# Mutating a nanobody against a Donghicola pyrophosphokinase

The surface this nanobody covered combined a helix face, an arginine-rich loop and a stretch of mixed aromatic, aliphatic and charged side chains. It belongs to 2-amino-4-hydroxy-6-hydroxymethyldihydropteridine pyrophosphokinase from Donghicola. All structures and binding effects here were computational predictions, and none was measured.

Target (possibly one domain of the enzyme): MKKYNQVIFSIGGNQEQEVSKNIELQLKVANLFSRSHVFPTAVSKFYLTPAFPAGIGADFVNCAISAMTPLDPSDVLQLCHQIEAEFGRKRIVRWGERVIDIDLISFNDRVLPDMVAYCNWRDLSLEEQRVKAPEHLILPHPRVQDRAFVLVPLLDIAPEWVHPVLKRSARELLNDLPPEEVDSVRAIEGSRVVNYPEPV

Starting nanobody: QVQLVESGGGLVQAGGSLRLSCVVSGSSFKYSDMGWYRQAPGKQRELVAAIVSVGITDYVDSVKGRFTISKDNAKKTVYLQMNSLKPEDTADYFCNLERSGLWGVDVWGQGTQVTVSS

Here is the predicted structure of the unmutated complex.
């Protein structure tokens, strides 16, 4: 029996041109995952969210992907960066505009590298967050509990997910956010959850 | 905090070479994307060369074949080797470090001046 790890990703894209193109690119991420031993089990609905700060660029398209993988957490992160690089051709034309961002949210119930380091990164002030990045993988992603555009799609595909540090469900975390933030994450008309068979 | 310090600029004759260095402190090189930008007087800042965290590089067309971006992970340093320099390469050169997505880091160096005389 093969051992599989449960993985959750948050996907985002900010392009000035077309929402439908953004959706196509995010679905290609799921396909690229499967070619590299990260086997999607579900893709959430797609959501439109406001760019921050307002007026900086086009709105974002967001989704969540659940997957199973035999890979280690660091290999999964490396794959995320490889896929981002494949879609990052526009970097030369306009620095700071990204086609697709892929964030690793959770890997089983692991807290990496340890509880102390996790809490230090979680507790950074907003100003510190702008100018500090970790030298190692931090899991669960220490921003997940603070972002409606992560939590709303997450509920489509993993409603039973419990934060391994906070011991609260994705629903409970979402309920703690300001209602105006949650309401700004709007499902794109006609989008549906896509489910995949589990790998054998 | 992430800090970037550029060095290696100076005055050079056309056809000459310079190597710019950007030393990164306070953050991981491993997961960050790096770029060199330049700004000539009265012009907007433009991307010259980029190296993403997985090592893929790209260049603006005007420097392809002449400039090479590289990195040394042990020294946390990004280099721009500039060969066959032209007067039009005269500019302030800036290093940039970015970690996008939920991390959202974007940091700039103070720049180093390159002047290419004819």
């Amino acid at each position: 029996m093969k051992k599989y790890n449960q993985v959750i990703f948050s996907i985002g894209g900010n392009q000035e041109q077309e929402v439908s193109k953004n959706i196509e690119l995010q679905l290609k991420v799921a396909n690229l995952f499967s070619r590299s031993h990260v086997f999607p089990t579900a893709v959430s609905k797609f959501y439109l969210t406001p760019a921050f700060p307002a007026g900086i660029g086009a709105d974002f398209v967001n989704c969540a992907i659940s997957a199973m993988t035999p890979l280690d957490p660091s290999d999964v992160l490396q794959l995320c960066h490889q896929i981002e690089a494949e879609f990052g051709r526009k970097r030369i034309v306009r620095w700071g505009e990204r086609v697709i961002d892929i964030d690793l949210i959770s890997f089983n119930d692991r807290v990496l590298p340890d509880m102390v380091a996790y809490c230090n990164w979680r507790d950074l002030s907003l100003e510190e967050q702008r100018v500090k990045a970790p030298e190692h993988l931090i899991l669960p992603h220490p921003r997940v509990q603070d972002r409606a555009f992560v939590l709303v799609p997450l509920l489509d595909i993993a409603p039973e997910w419990v934060h391994p540090v906070l011991k609260r469900s994705a629903r409970e975390l979402l309920n703690d956010l300001p209602p105006e933030e949650v309401d700004s994450v709007r499902a794109i008309e006609g989008s549906r959850v896509v489910n995949y068979p589990e790998p054998v | 905090q992430v800090q970037l310090v550029e060095s290696g600029g100076g005055l050079v004759q056309a056809g000459g070479s310079l190597r710019l260095s950007c030393v990164v402190s306070g953050s991981s090189f491993k997961y960050s994307d790096m770029g060199w930008y330049r700004q000539a007087p009265g012009k907007q800042r433009e991307l010259v060369a980029a190296i993403v965290s997985v090592g893929i590089t790209d260049y603006v067309d005007s420097v392809k074949g002449r400039f090479t971006i590289s990195k040394d992970n042990a020294k946390k340093t990004v280099y721009l080797q500039m060969n066959s320099l032209k007067p039009e390469d005269t500019a302030d050169y800036f290093c940039n470090l970015e970690r996008s997505g939920l991390w959202g880091v974007d940091v700039w160096g103070q720049g180093t001046q390159v002047t290419v005389s004819s």

Numbering runs sequentially along each chain, not by an antibody scheme. Mutations were always in the binder, and each variant was compared with the reference, the best design up to that point.

## 1. A50D/V52T

Carrying A50D/V52T in CDR2, the binder was predicted to bind better than the starting design. Position 52 went from grazing target A85 to packing against it, while position 50 gave up a faint contact with target I92 and found no steady partner. Elsewhere, binder D106 gained a backbone hydrogen bond to target R130. Neither mutation could be credited alone, and both entered the reference.

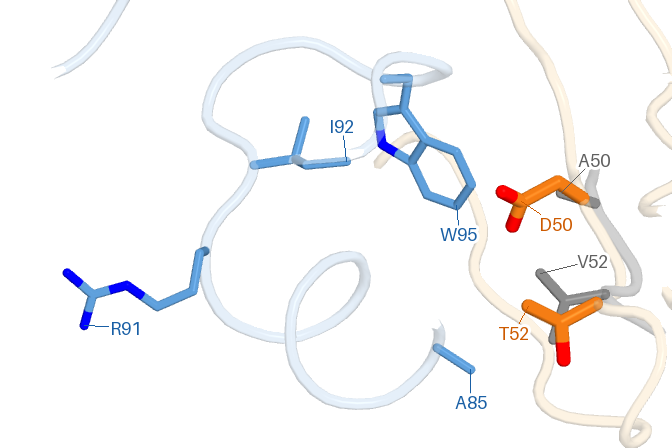
A50D/V52T near target A85, R91, I92 and W95, with old side chains gray, new ones orange and target residues blue. Here and below, any dashes link polar atoms that lie close in one sampled model; the discussion ignores those that don't recur across predictions.

## 2. G35L/I56Y

With G35L/I56Y applied, predicted binding was enhanced. In CDR1, leucine packed against target R89, where glycine had made no lasting contact. In CDR2, tyrosine kept isoleucine's contact with target A85, added packing on E86 and hydrogen-bonded to it. Both larger side chains plausibly filled spare room, and the pair was carried forward.

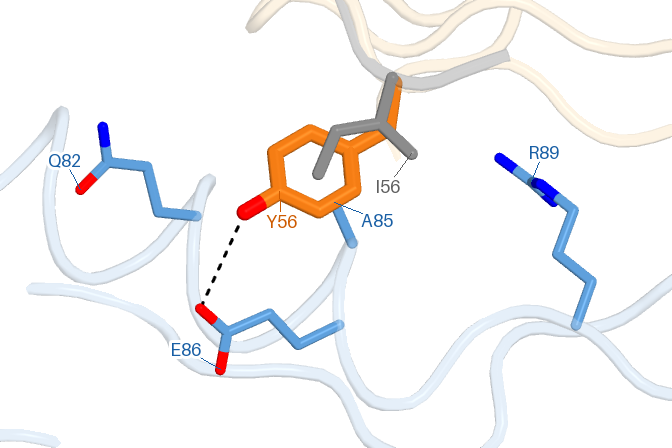
I56Y beside target A85, E86 and R89.

## 3. D50E/L102E

Modelled binding after D50E/L102E was far weaker. Binder D50 had by now formed salt bridges with target R89 and R91, but glutamate kept only R89. In CDR3, L102 had nestled against target D103, H141, R147, F149 and V150, whereas glutamate made just a backbone hydrogen bond to H141. A charge probably suited this partly hydrophobic site poorly, though either mutation could have contributed.

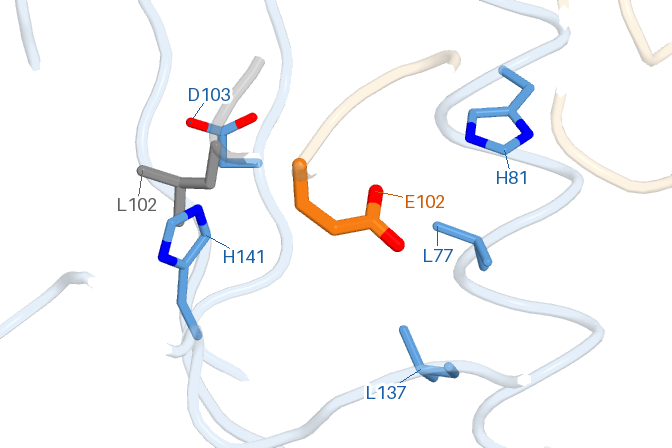
L102E near target D103, L137 and H141, with the old binder laid onto the new pose.

## 4. K30F

Carrying K30F in CDR1, the binder was expected to bind worse than the reference. Phenylalanine packed against target E135, which lysine had only brushed, and binder Y56 lost its hydrogen bond to target E86. Giving up a positive charge near a glutamate may have outweighed the extra packing.

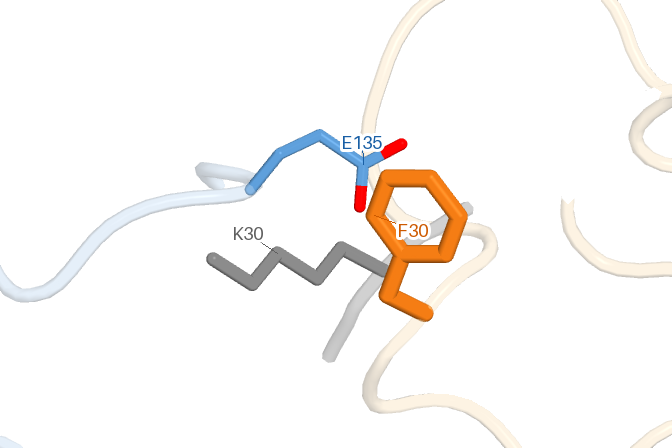
K30F beside target E135.

## 5. D33K/S100Y

With D33K/S100Y applied, computed binding was greatly reduced. In CDR1, D33 had formed salt bridges with target R89 and R98; lysine, presumably repelled, held no stable contact. In CDR3, tyrosine replaced serine's hydrogen bond to target D101 with packing on R98 and D101. Binder L35 and D50 also lost their hold on target R89.

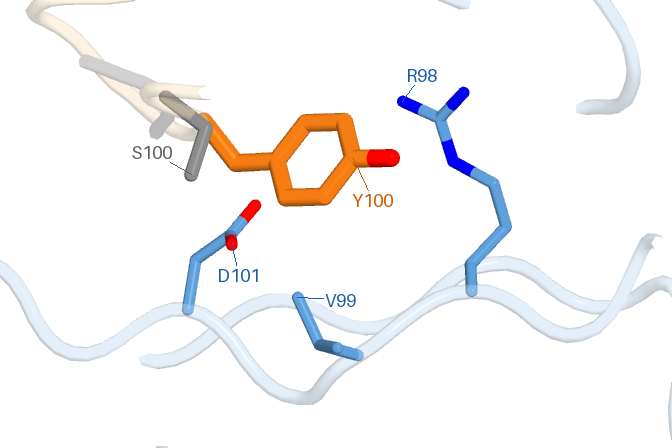
S100Y beside target R98, V99 and D101.

## 6. S53T

Predicted binding after S53T in CDR2 was about the same. Serine had hydrogen-bonded to target H81, while threonine scarcely reached it, and the bond from binder Y56 to target E86 disappeared too. Neither bond seemed essential. The reference stayed unchanged.

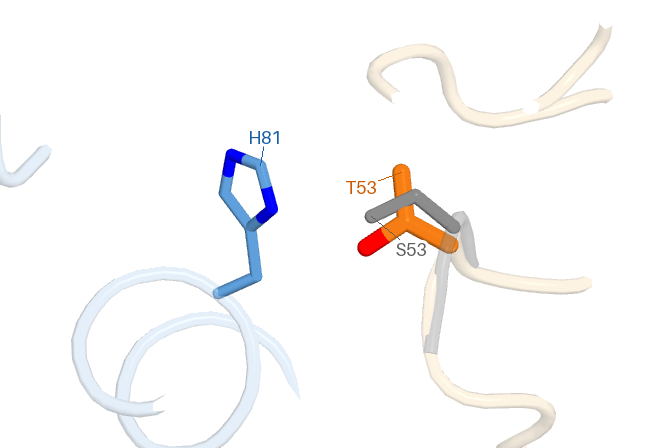
S53T beside target H81.

## 7. Y31E/G101P

Carrying Y31E/G101P, the binder was predicted to bind far worse. Y31 in CDR1 had spanned target L77, H81, E135 and H136, but glutamate reached only H81. In CDR3, proline pressed against target F60, R98 and D101, where glycine had made only glancing contacts. The pose shifted, perhaps through loss of the aromatic ring, stiffening of the loop, or both.

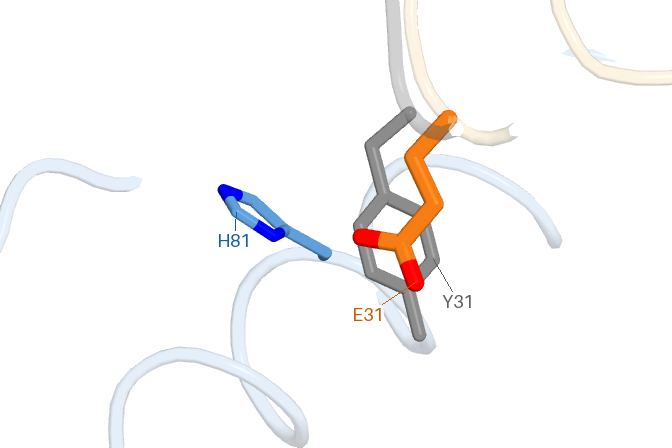
Y31E near target H81, with the old binder laid onto the new pose.

## 8. Y56F

With Y56F applied, binding was presumably maintained in the model. Phenylalanine still packed on target A85 and E86 but lacked the hydroxyl to hydrogen-bond with E86, suggesting that this bond contributed little. The reference kept tyrosine.

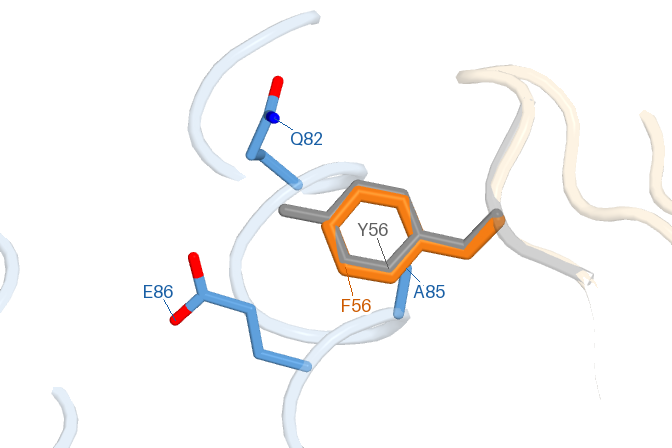
Y56F beside target Q82, A85 and E86.

## 9. D33A/S100N

Computed binding after D33A/S100N was far weaker. No reliable pose emerged, so the new contacts could not be read. Alanine could not have kept aspartate's salt bridges to target R89 and R98, and asparagine may have fitted poorly where serine had bonded to target D101.

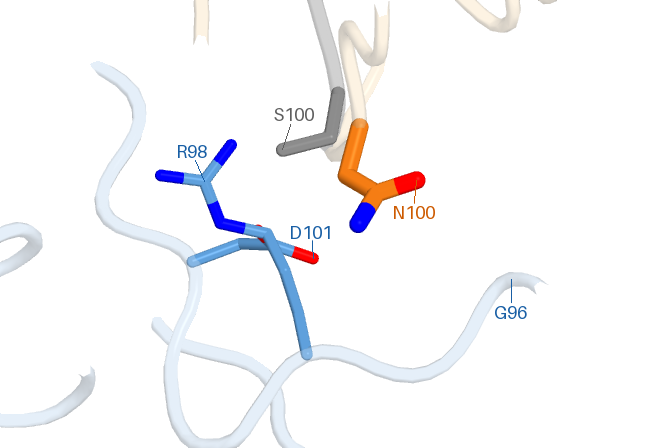
S100N near target G96, R98 and D101.

## 10. S28H/W103L

Carrying S28H/W103L, the binder was expected to bind much worse, and its placement was uncertain. In the reference, the backbone of CDR1's S28 had hydrogen-bonded to target E135. CDR3's W103 had packed against target P134, I138, H141 and P142 and hydrogen-bonded to H141. Losing that broad ring was a plausible cause, though it was not tested alone.

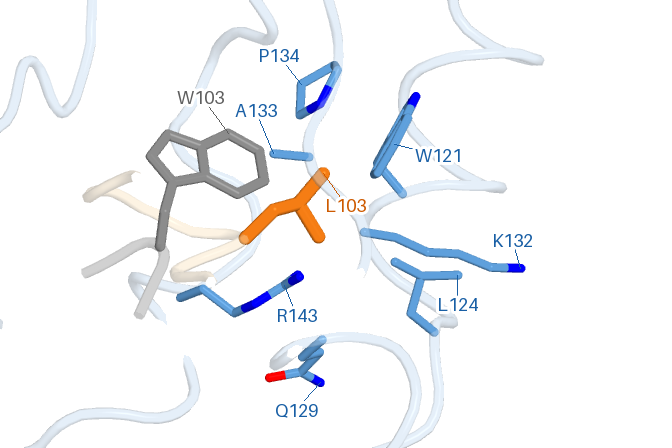
W103L near target W121, P134 and R143, with the variant laid onto the earlier design's pose.

## 11. F29A

With F29A applied in CDR1, predicted binding was essentially maintained. Neither side chain touched the target consistently, which likely explained the tolerance. The mutation was not kept.

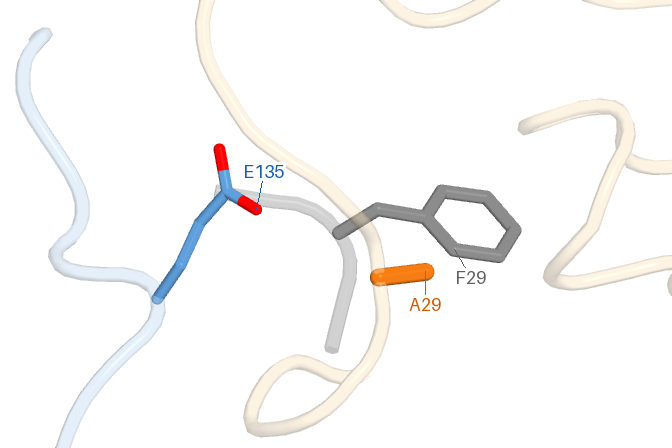
F29A near target E135.

## 12. R99I

Modelled binding after R99I in CDR3 was stronger. Arginine had packed on target P134 and hydrogen-bonded to its backbone; isoleucine packed on both A133 and P134. Binder Y31 gained packing on target P134 and a hydrogen bond to the L137 backbone, and binder D106 formed a salt bridge with target R130. Removing a long, positive side chain may have let its neighbors settle. This variant became the reference.

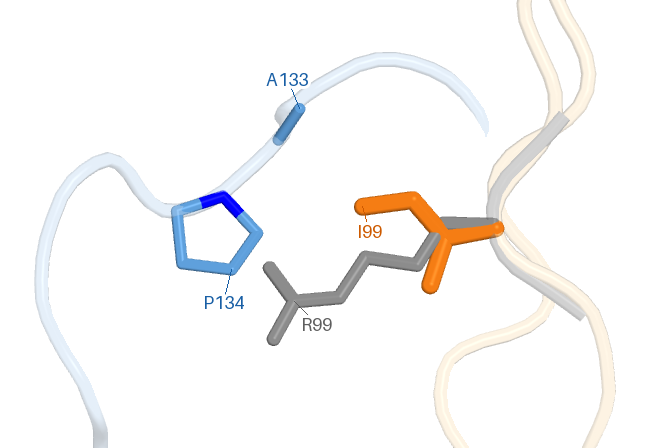
R99I beside target A133 and P134.

## 13. S28K/Y31R

Carrying S28K/Y31R, the binder was predicted to bind far worse. Lysine engaged target E135 more closely than serine had, but arginine retained only target H81 from tyrosine's broad footprint. The pose shifted, and binder D33 and L35 lost contact with target R89. As in variant 7, a charged side chain seemed a poor substitute for the ring.

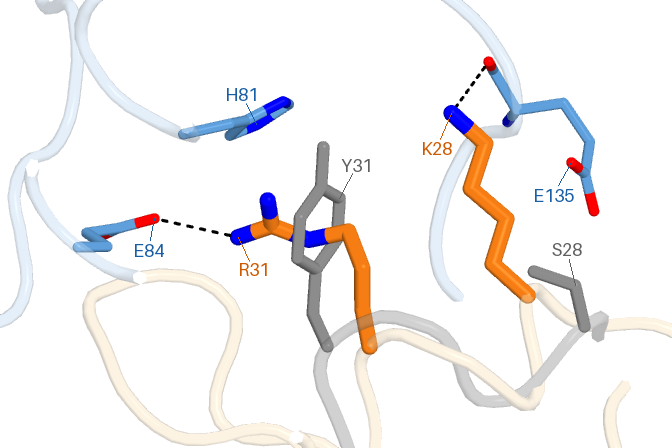
Y31R and S28K near target H81, E84 and E135, with the old binder laid onto the new pose.

## 14. D33H/L102M

With D33H/L102M applied, expected binding was sharply reduced. Histidine lost aspartate's salt bridges to target R89 and R98. Methionine preserved most of leucine's contacts, exchanging target R147 for I105 and R143. That pointed toward position 33, although the mutations were not separated.

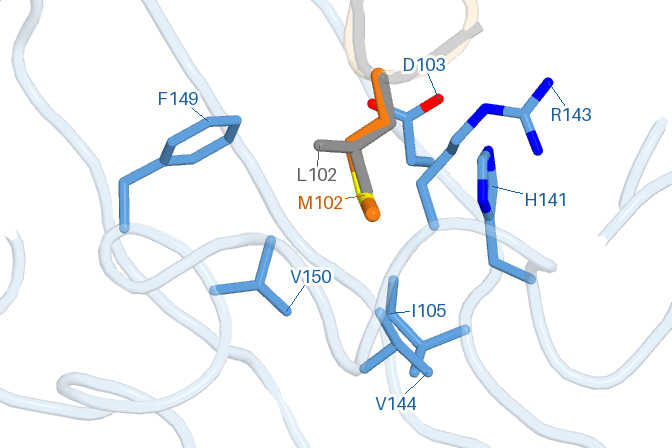
L102M among target D103, I105, H141, R143, F149 and V150.

## 15. Y56K/I99T

Predicted binding after Y56K/I99T was about the same. Lysine lost target E86 but packed on A85 and hydrogen-bonded to its backbone. Threonine traded isoleucine's packing on target A133 and P134 for a backbone hydrogen bond to target R98. A new salt bridge from binder E98 to target R98 may have helped offset the losses. Neither mutation was kept.

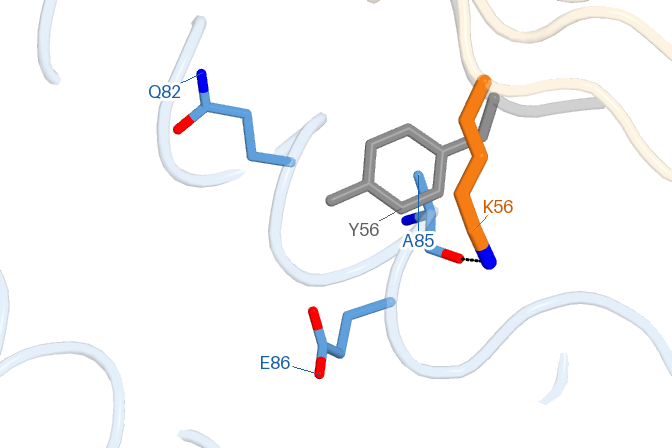
Y56K beside target Q82, A85 and E86.

## 16. V54Y/Y59D

Carrying V54Y/Y59D in CDR2, the binder was expected to bind worse. Tyrosine added target Q78 to valine's contact with H81, while position 59 only skimmed target R91 before and after. Binder Y31 lost its packing on target H81 and P134, possibly crowded by the new ring.

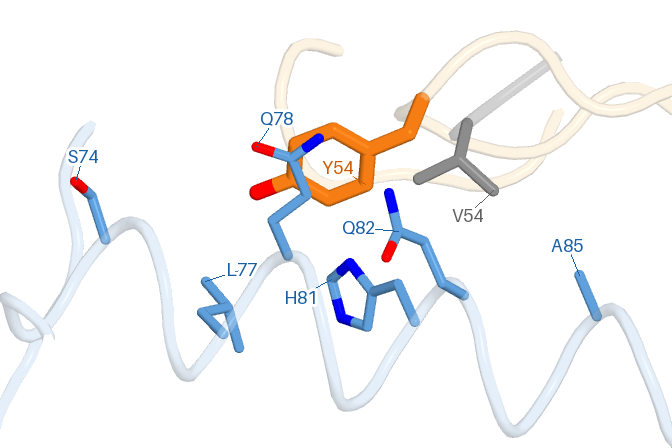
V54Y near target L77, Q78 and H81.

## What the target wants

Variant 12 was the best overall, combining G35L/A50D/V52T/I56Y/R99I. It had a confidently modelled interface and was predicted to bind far better than the start.

Final nanobody: QVQLVESGGGLVQAGGSLRLSCVVSGSSFKYSDMLWYRQAPGKQRELVADITSVGYTDYVDSVKGRFTISKDNAKKTVYLQMNSLKPEDTADYFCNLEISGLWGVDVWGQGTQVTVSS

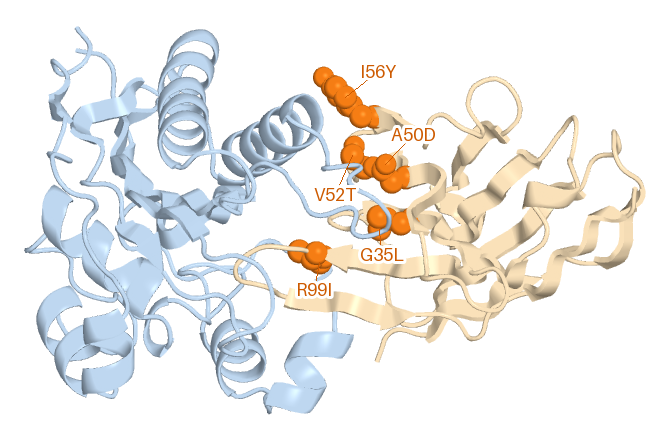
The final complex, with the target pale blue, the binder pale orange and side chains that differ from the start as orange spheres.

The predictions favored acidic binder residues facing the target's arginines: D33 against R89 and R98, and D50 against R89 and R91, with binder L35 packed alongside. They also favored a broad aromatic at binder position 31, tryptophan at 103 against the target's P134–P142 stretch, a hydrophobic side chain at 102 and a small polar one at 100. Most of this evidence came from paired mutations, so individual contributions remained uncertain.

At binder position 99, isoleucine was preferred to arginine, and threonine was tolerated alongside Y56K. Positions 29, 53 and 56 allowed some variation. The changes to avoid, by these predictions, were removing the charge at 33, introducing one at 31 or 102, shrinking W103, and placing phenylalanine at 30 or, less certainly, tyrosine at 54.